# Tuning a helical minibinder against a bacterial toxin

How do you grip a surface that is both oily and charged? This site, on the toxin component of a toxin-antitoxin system, mixes leucines and isoleucines with aspartates and glutamates. Covering hydrophobic side chains is generally favorable, but taking water away from an acid carries a cost.

The target sequence: MTFDWNNEKNIMLKRDRNISFERIIIAIEQDSLLDILEHPNKEKYPNQILLLIEIDRYVYVVPCVLENDVCFLKTIFPSRKYTAKYLDFKGEENEY

The starting binder, 64 residues long with two helices at the interface: MSFARFRRKFLRAKRKFRRTMRRKKRAAATAGGGRRRELHRQMRRAGRKLVAILLALIADVFNN

Predicted complex (target, then binder):
């Protein structure tokens, strides 16, 4: 099993959010994967999980789809809810 | 394998990894150049192993 992702999505994430799928892999290697959750809507997304990654004292959510021996990383978005829950720090600024 | 068991196995591996990294960091702080470089290589290998464990556990959840 390997990680994979859409290259054009990765370019957009670099441009728009200053983050990348490569940075997520590095974070996991550096023990920054905080938790793993089932997708909250298992009925619609039964083969998806959420990776919760700490980067720069903020929590990012990485939905993954599991198919054909590939863990496909869909996107990366910051989460104010999970930052508050996992880092004992309340961010009151924009949710991106 | 159930998701709950998967999560527990990964979190256990993460704790072991953290203990290993703390030990190697302490050893590297007092090591000479050659040994310190070897310890850093071992730390990078351990990080890649943690990723491999994650992927193997994910495969077990969704292929069984």
């Amino acid at each position: 099993m390997t990680f994979d992702w859409n290259n054009e999505k990765n370019i957009m994430l670099k441009r728009d959010r200053n983050i990348s799928f490569e940075r997520i892999i590095i974070a996991i290697e550096q023990d920054s994967l905080l938790d793993i959750l089932e997708h909250p809507n298992k009925e619609k997304y039964p083969n998806q999980i959420l990776l919760l990654i700490e980067i720069d004292r903020y929590v990012y959510v990485v939905p993954c789809v599991l198919e054909n021996d590939v863990c496909f990383l869909k996107t990366i978005f910051p989460s104010r809810k999970y930052t508050a829950k996992y880092l004992d720090f309340k961010g009151e600024e924009n949710e991106y | 394998m159930s998701f709950a068991r998967f999560r527990r196995k990964f979190l256990r591996a993460k704790r072991k990894f953290r203990r290993t990294m703390r030990r190697k960091k302490r050893a590297a702080a007092t090591a000479g150049g050659g040994r310190r470089r070897e310890l850093h290589r071992q730390m990078r290998r351990a990080g890649r192993k943690l990723v491999a464990i994650l992927l193997a556990l994910i495969a077990d959840v969704f292929n069984n």

All structures and binding effects described here are predicted by computation, not measured. Each candidate is made from and compared with the parent sequence, meaning the best design so far.

## Phe17His

Can histidine stand in for phenylalanine in the binder's first helix?

Result: Predicted affinity is about the same, and the parent sequence stays. Phe17 rests against target Asp31, while the smaller histidine only grazes Asp31 and nearby Glu29.

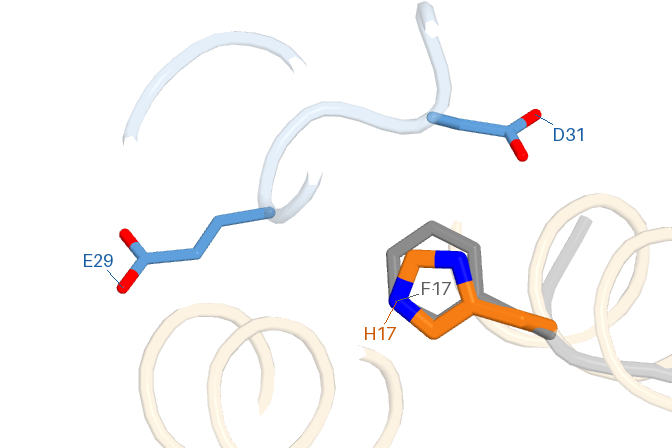
Phe17His beside target Glu29 and Asp31, with the old side chain gray, the new one orange and target residues blue. Dashes in these pictures mark polar contacts in a single prediction; only those that persist from model to model count as bonds in the text.

## Leu11Ile/Gly47Tyr

What happens with one mutation in each helix?

Result: This candidate is expected to be a far weaker binder and is dropped. Leu11 originally brushes target Leu34, and Gly47 brushes target Glu29. The mutant cannot be placed reliably. Tyrosine may crowd the interface, but neither mutation is tested alone.

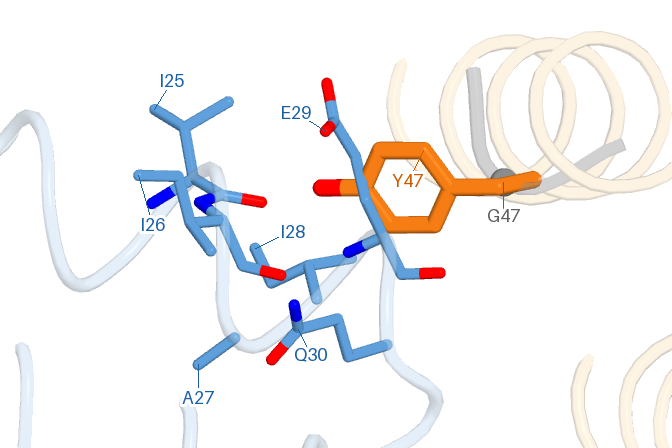
Gly47Tyr overlaid on the parent pose, with target Ile25 through Gln30.

## Arg7Met/Phe62Met

Can methionine replace both a charge and a ring?

Result: Predicted affinity is far lower, so neither mutation is kept. In the parent sequence, Arg7 forms a salt bridge with target Asp35, and Phe62 lies against target Asn47 and Leu66. The mutant's binding geometry is uncertain, and either change could be responsible.

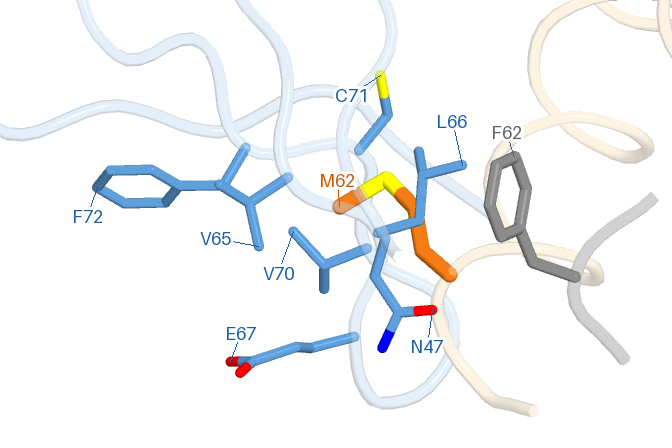
Phe62Met overlaid on the parent pose, near target Asn47, Leu66 and Cys71.

## Phe62Pro

What does proline do near the end of the second helix?

Result: Predicted affinity is essentially unchanged, and Phe62 stays. Proline gives up the contacts with target Asn47 and Leu66 and makes no lasting new ones. The ring seems dispensable here, and so near the terminus there may be little helix to disrupt.

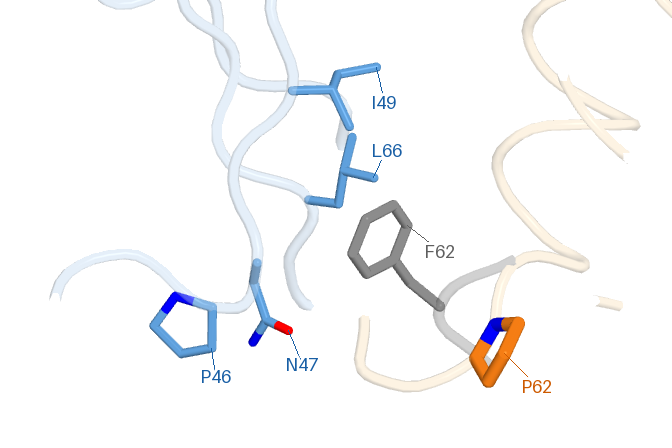
Phe62Pro with target Pro46, Asn47, Ile49 and Leu66.

## Phe10Ser

How does a small polar residue fare at binder position 10?

Result: Serine is predicted to destabilize the complex severely and is rejected. Phe10 reaches from the first helix to target Leu33 and Ile36, whereas the mutant has no convincing bound arrangement. Serine probably leaves that hydrophobic patch uncovered.

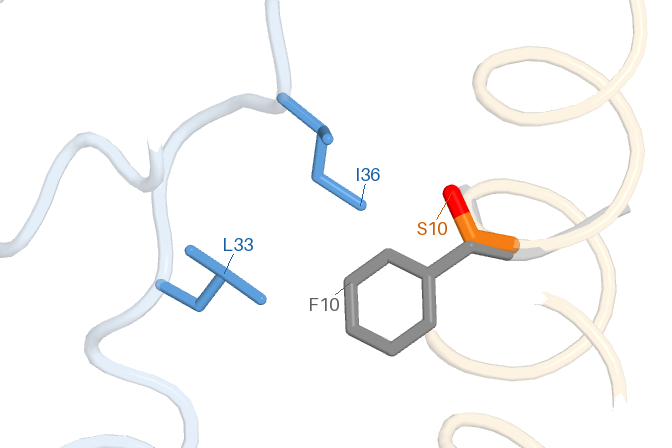
Phe10Ser overlaid on the parent pose, with target Leu33 and Ile36.

## Leu55Trp

What about a larger hydrophobic residue in the second helix?

Result: Tryptophan is expected to hurt badly, so leucine remains. Leu55 nestles against target Met1, Thr2 and Phe3. With Trp55, no dependable complex emerges, perhaps because the double ring is too bulky for that space.

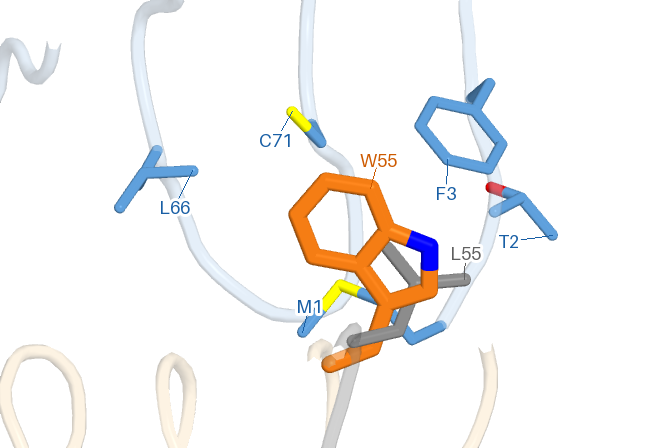
Leu55Trp among target Met1, Thr2, Phe3, Leu66 and Cys71.

## Arg7Lys/Arg22Met

What follows from replacing two arginines in the first helix?

Result: This candidate is expected to be a stronger binder and becomes the parent sequence. Lys7 preserves the salt bridge to target Asp35, and position 22 has no persistent target contact before or after. Binder Leu50 newly meets target Asp31. A subtle repositioning may contribute, but the gain cannot be assigned to either mutation.

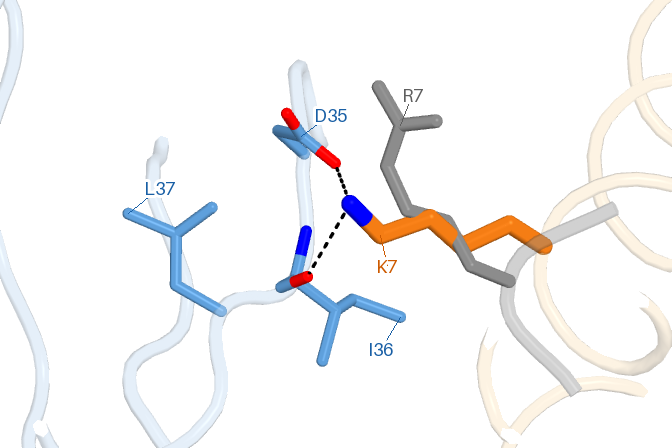
Arg7Lys with target Asp35, Ile36 and Leu37.

## Arg18His

Does histidine suit position 18 of the first helix?

Result: Predicted affinity is lower, and the candidate is set aside. Arg18's salt bridge to target Asp31 becomes a hydrogen bond plus packing. Asp31 also loses its backbone hydrogen bond with binder Lys14 and its contact with binder Leu50. Together, these losses may outweigh what histidine adds.

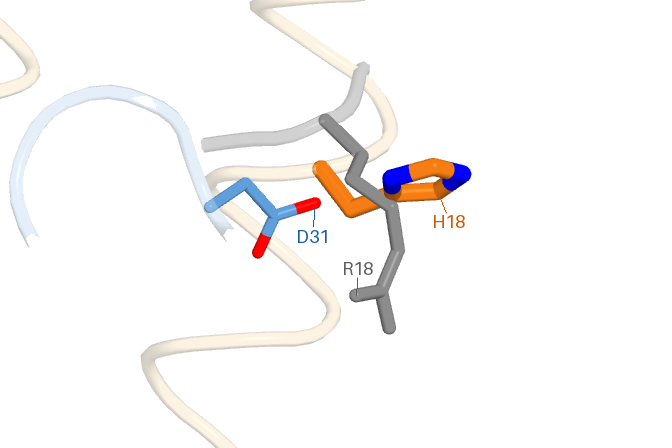
Arg18His beside target Asp31.

## Lys14Arg/Phe17His

How do two mutations a helical turn apart combine?

Result: The pair is expected to hurt and is not kept. Lys14 forms a salt bridge with target Asp31 and hydrogen-bonds to the backbone of Asp31 and Leu33. Arg14 instead bonds to the target backbone at Leu33 and Leu34. His17 only skims target Glu29 and Asp31, and binder Leu50 loses its contact, suggesting a looser hold around Asp31.

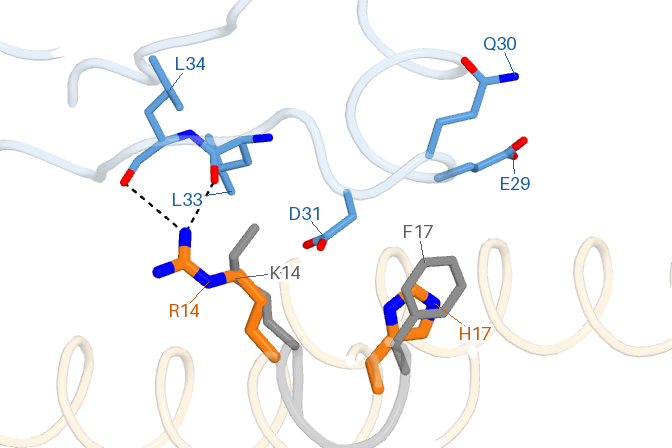
Lys14Arg/Phe17His with target Glu29, Gln30, Asp31, Leu33 and Leu34.

## Leu54Pro

Can proline sit farther inside the second helix?

Result: Predicted affinity is much lower, and leucine is retained. Leu54 contacts target Ile28 and Leu33, while the proline variant has no trustworthy placement. Proline lacks a backbone NH, so it probably distorts the helix as well as removing hydrophobic contact.

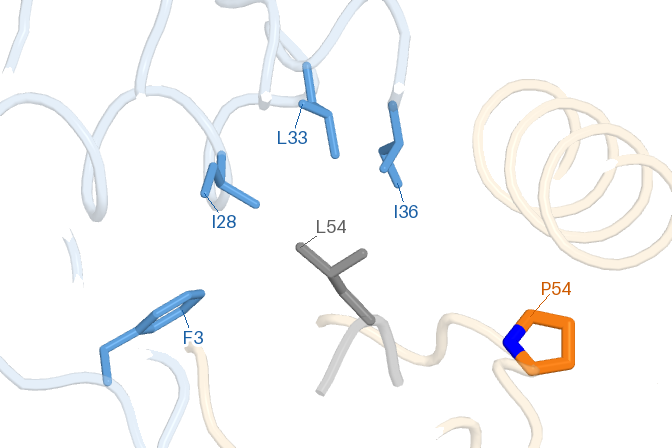
Leu54Pro overlaid on the parent pose, with target Phe3, Ile28, Leu33 and Ile36.

## Phe17His on the Lys7/Met22 parent sequence

How does Phe17His alone behave in this background?

Result: It is expected to give a weaker binder, so Phe17 stays. Both rings lie against target Asp31, but binder Leu50 loses its contact there. The starting design lacked that contact, which may explain why the same mutation looked neutral then.

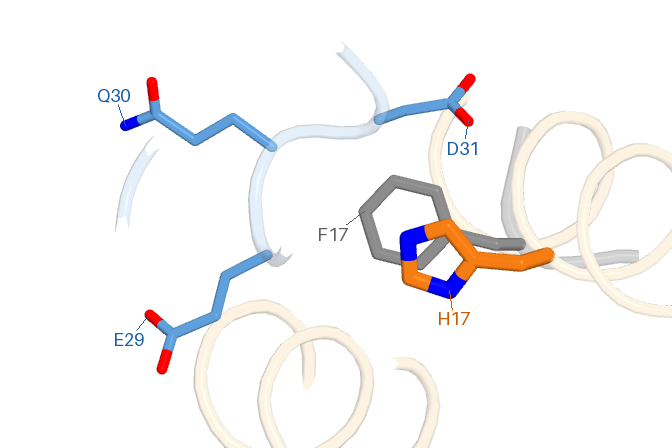
Phe17His with target Glu29, Gln30 and Asp31.

## Phe17Glu

What if the same position carries a negative charge?

Result: Glutamate is predicted to destabilize the complex greatly and is discarded. The ring that rested on target Asp31 is gone, and no clear binding mode remains. Repulsion between the two acids is a plausible cause.

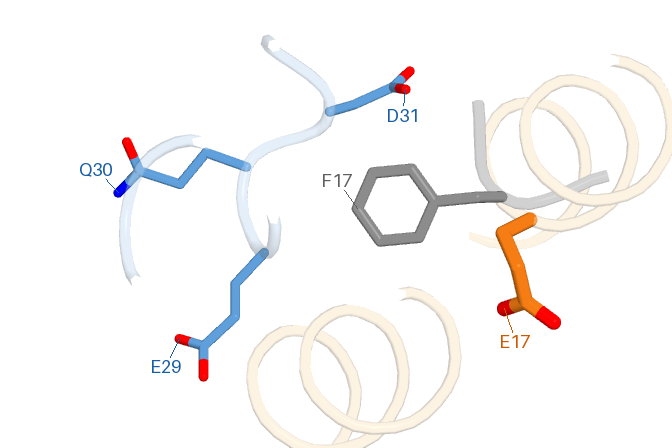
Phe17Glu with target Glu29, Gln30 and Asp31.

## Val61Tyr

What does another aromatic ring do late in the second helix?

Result: Tyrosine is expected to help and joins the parent sequence. Val61 has no consistent target contact, whereas Tyr61 lightly touches target Glu38 and Ile49. Meanwhile, binder Leu50 parts from target Asp31, and binder Ile58 from target Leu66. Longer reach may matter, but these contacts do not clearly explain the gain.

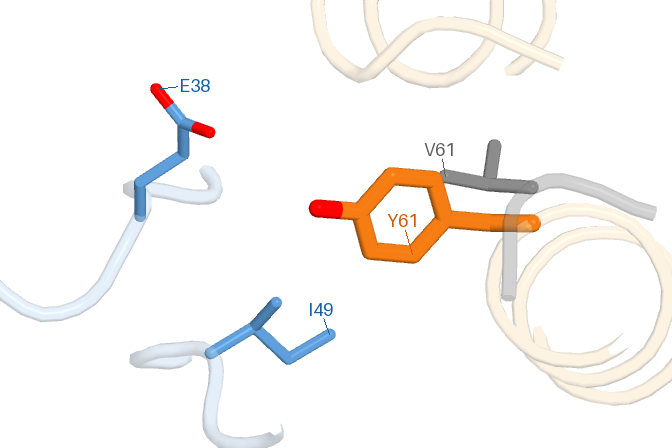
Val61Tyr beside target Glu38 and Ile49.

## Lys7His

Can histidine take over from lysine at binder position 7?

Result: Predicted affinity is higher, and His7 is carried forward. A hydrogen bond replaces the salt bridge to target Asp35, while the bond to target Ile36's backbone persists. Binder Phe10 gains contact with Asp35. Binder Lys14 settles against target Leu34, giving up its packing and salt bridge with Asp31 and its backbone bond to Leu33. Fit along this target strand may matter more than charge.

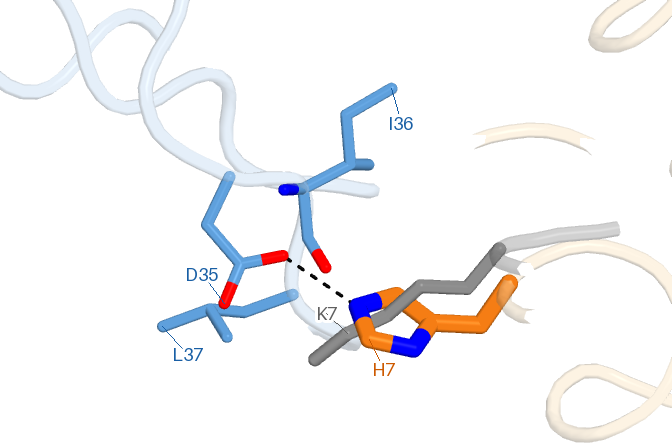
Lys7His with target Asp35, Ile36 and Leu37.

## Ala59Leu

How does leucine compare with alanine in the second helix?

Result: The candidate is expected to be a much weaker binder, so Ala59 remains. Leucine keeps alanine's contact with target Met1 and adds Asp69. However, binder Ile58 loses target Cys71, and binder Arg18 loses its salt bridge to target Asp31. The extra bulk may shift the whole binder.

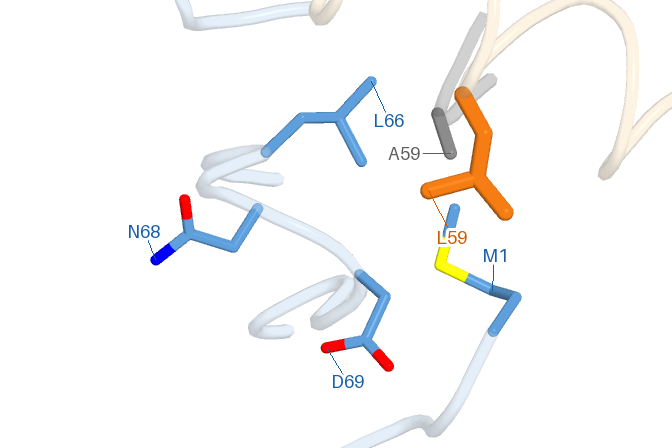
Ala59Leu with target Met1, Leu66, Asn68 and Asp69.

## Arg18His on the His7/Met22/Tyr61 parent sequence

What does Arg18His do in this setting?

Result: It is predicted to stabilize the complex and is kept. Histidine again trades the salt bridge to target Asp31 for a hydrogen bond while resting against that residue. This time no contacts disappear elsewhere, which may account for the reversal.

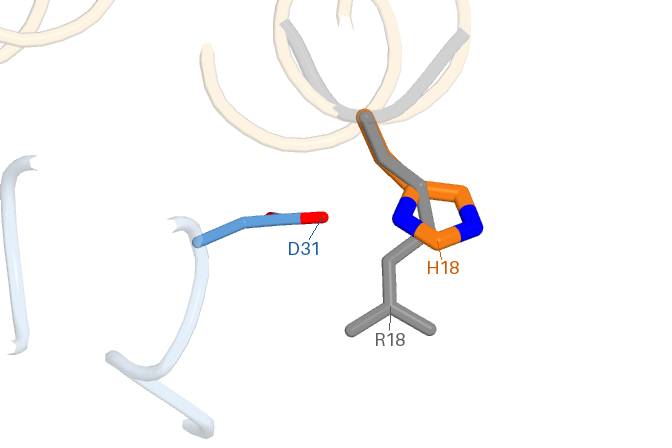
Arg18His next to target Asp31.

## The final design

The best candidate carries Arg7His/Arg18His/Arg22Met/Val61Tyr. Its predicted affinity is far higher than the starting design's, and its interface is modelled with confidence.

The final sequence: MSFARFHRKFLRAKRKFHRTMMRKKRAAATAGGGRRRELHRQMRRAGRKLVAILLALIADYFNN

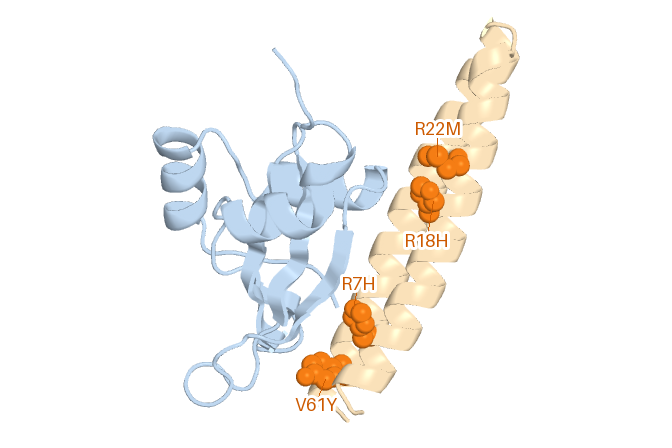
The final complex, with the target pale blue, the binder pale orange and side chains that differ from the start as orange spheres.

## What this target wants

The predictions favor a hydrophobic center, with binder Phe10 over target Leu33 and Ile36, Leu54 against target Ile28 and Leu33, and Leu55 on the target's N-terminus. Binder Phe3, Phe6, Val51 and Ile58 extend that surface, though they are untested. At the edge, Tyr61 is favored beside target Ile49, while binder Phe62 appears less essential.

Around the acids, the predictions favor hydrogen-bonding partners: binder His7 for target Asp35 and His18 for target Asp31. The latter is preferred only in the background containing His7 and Tyr61, so such swaps are worth retesting as a design changes. Nearby, phenylalanine remains the safest choice at binder position 17.

The predictions argue against a small polar residue at binder position 10, an acid at 17, proline at 54, and added bulk at 55 or 59.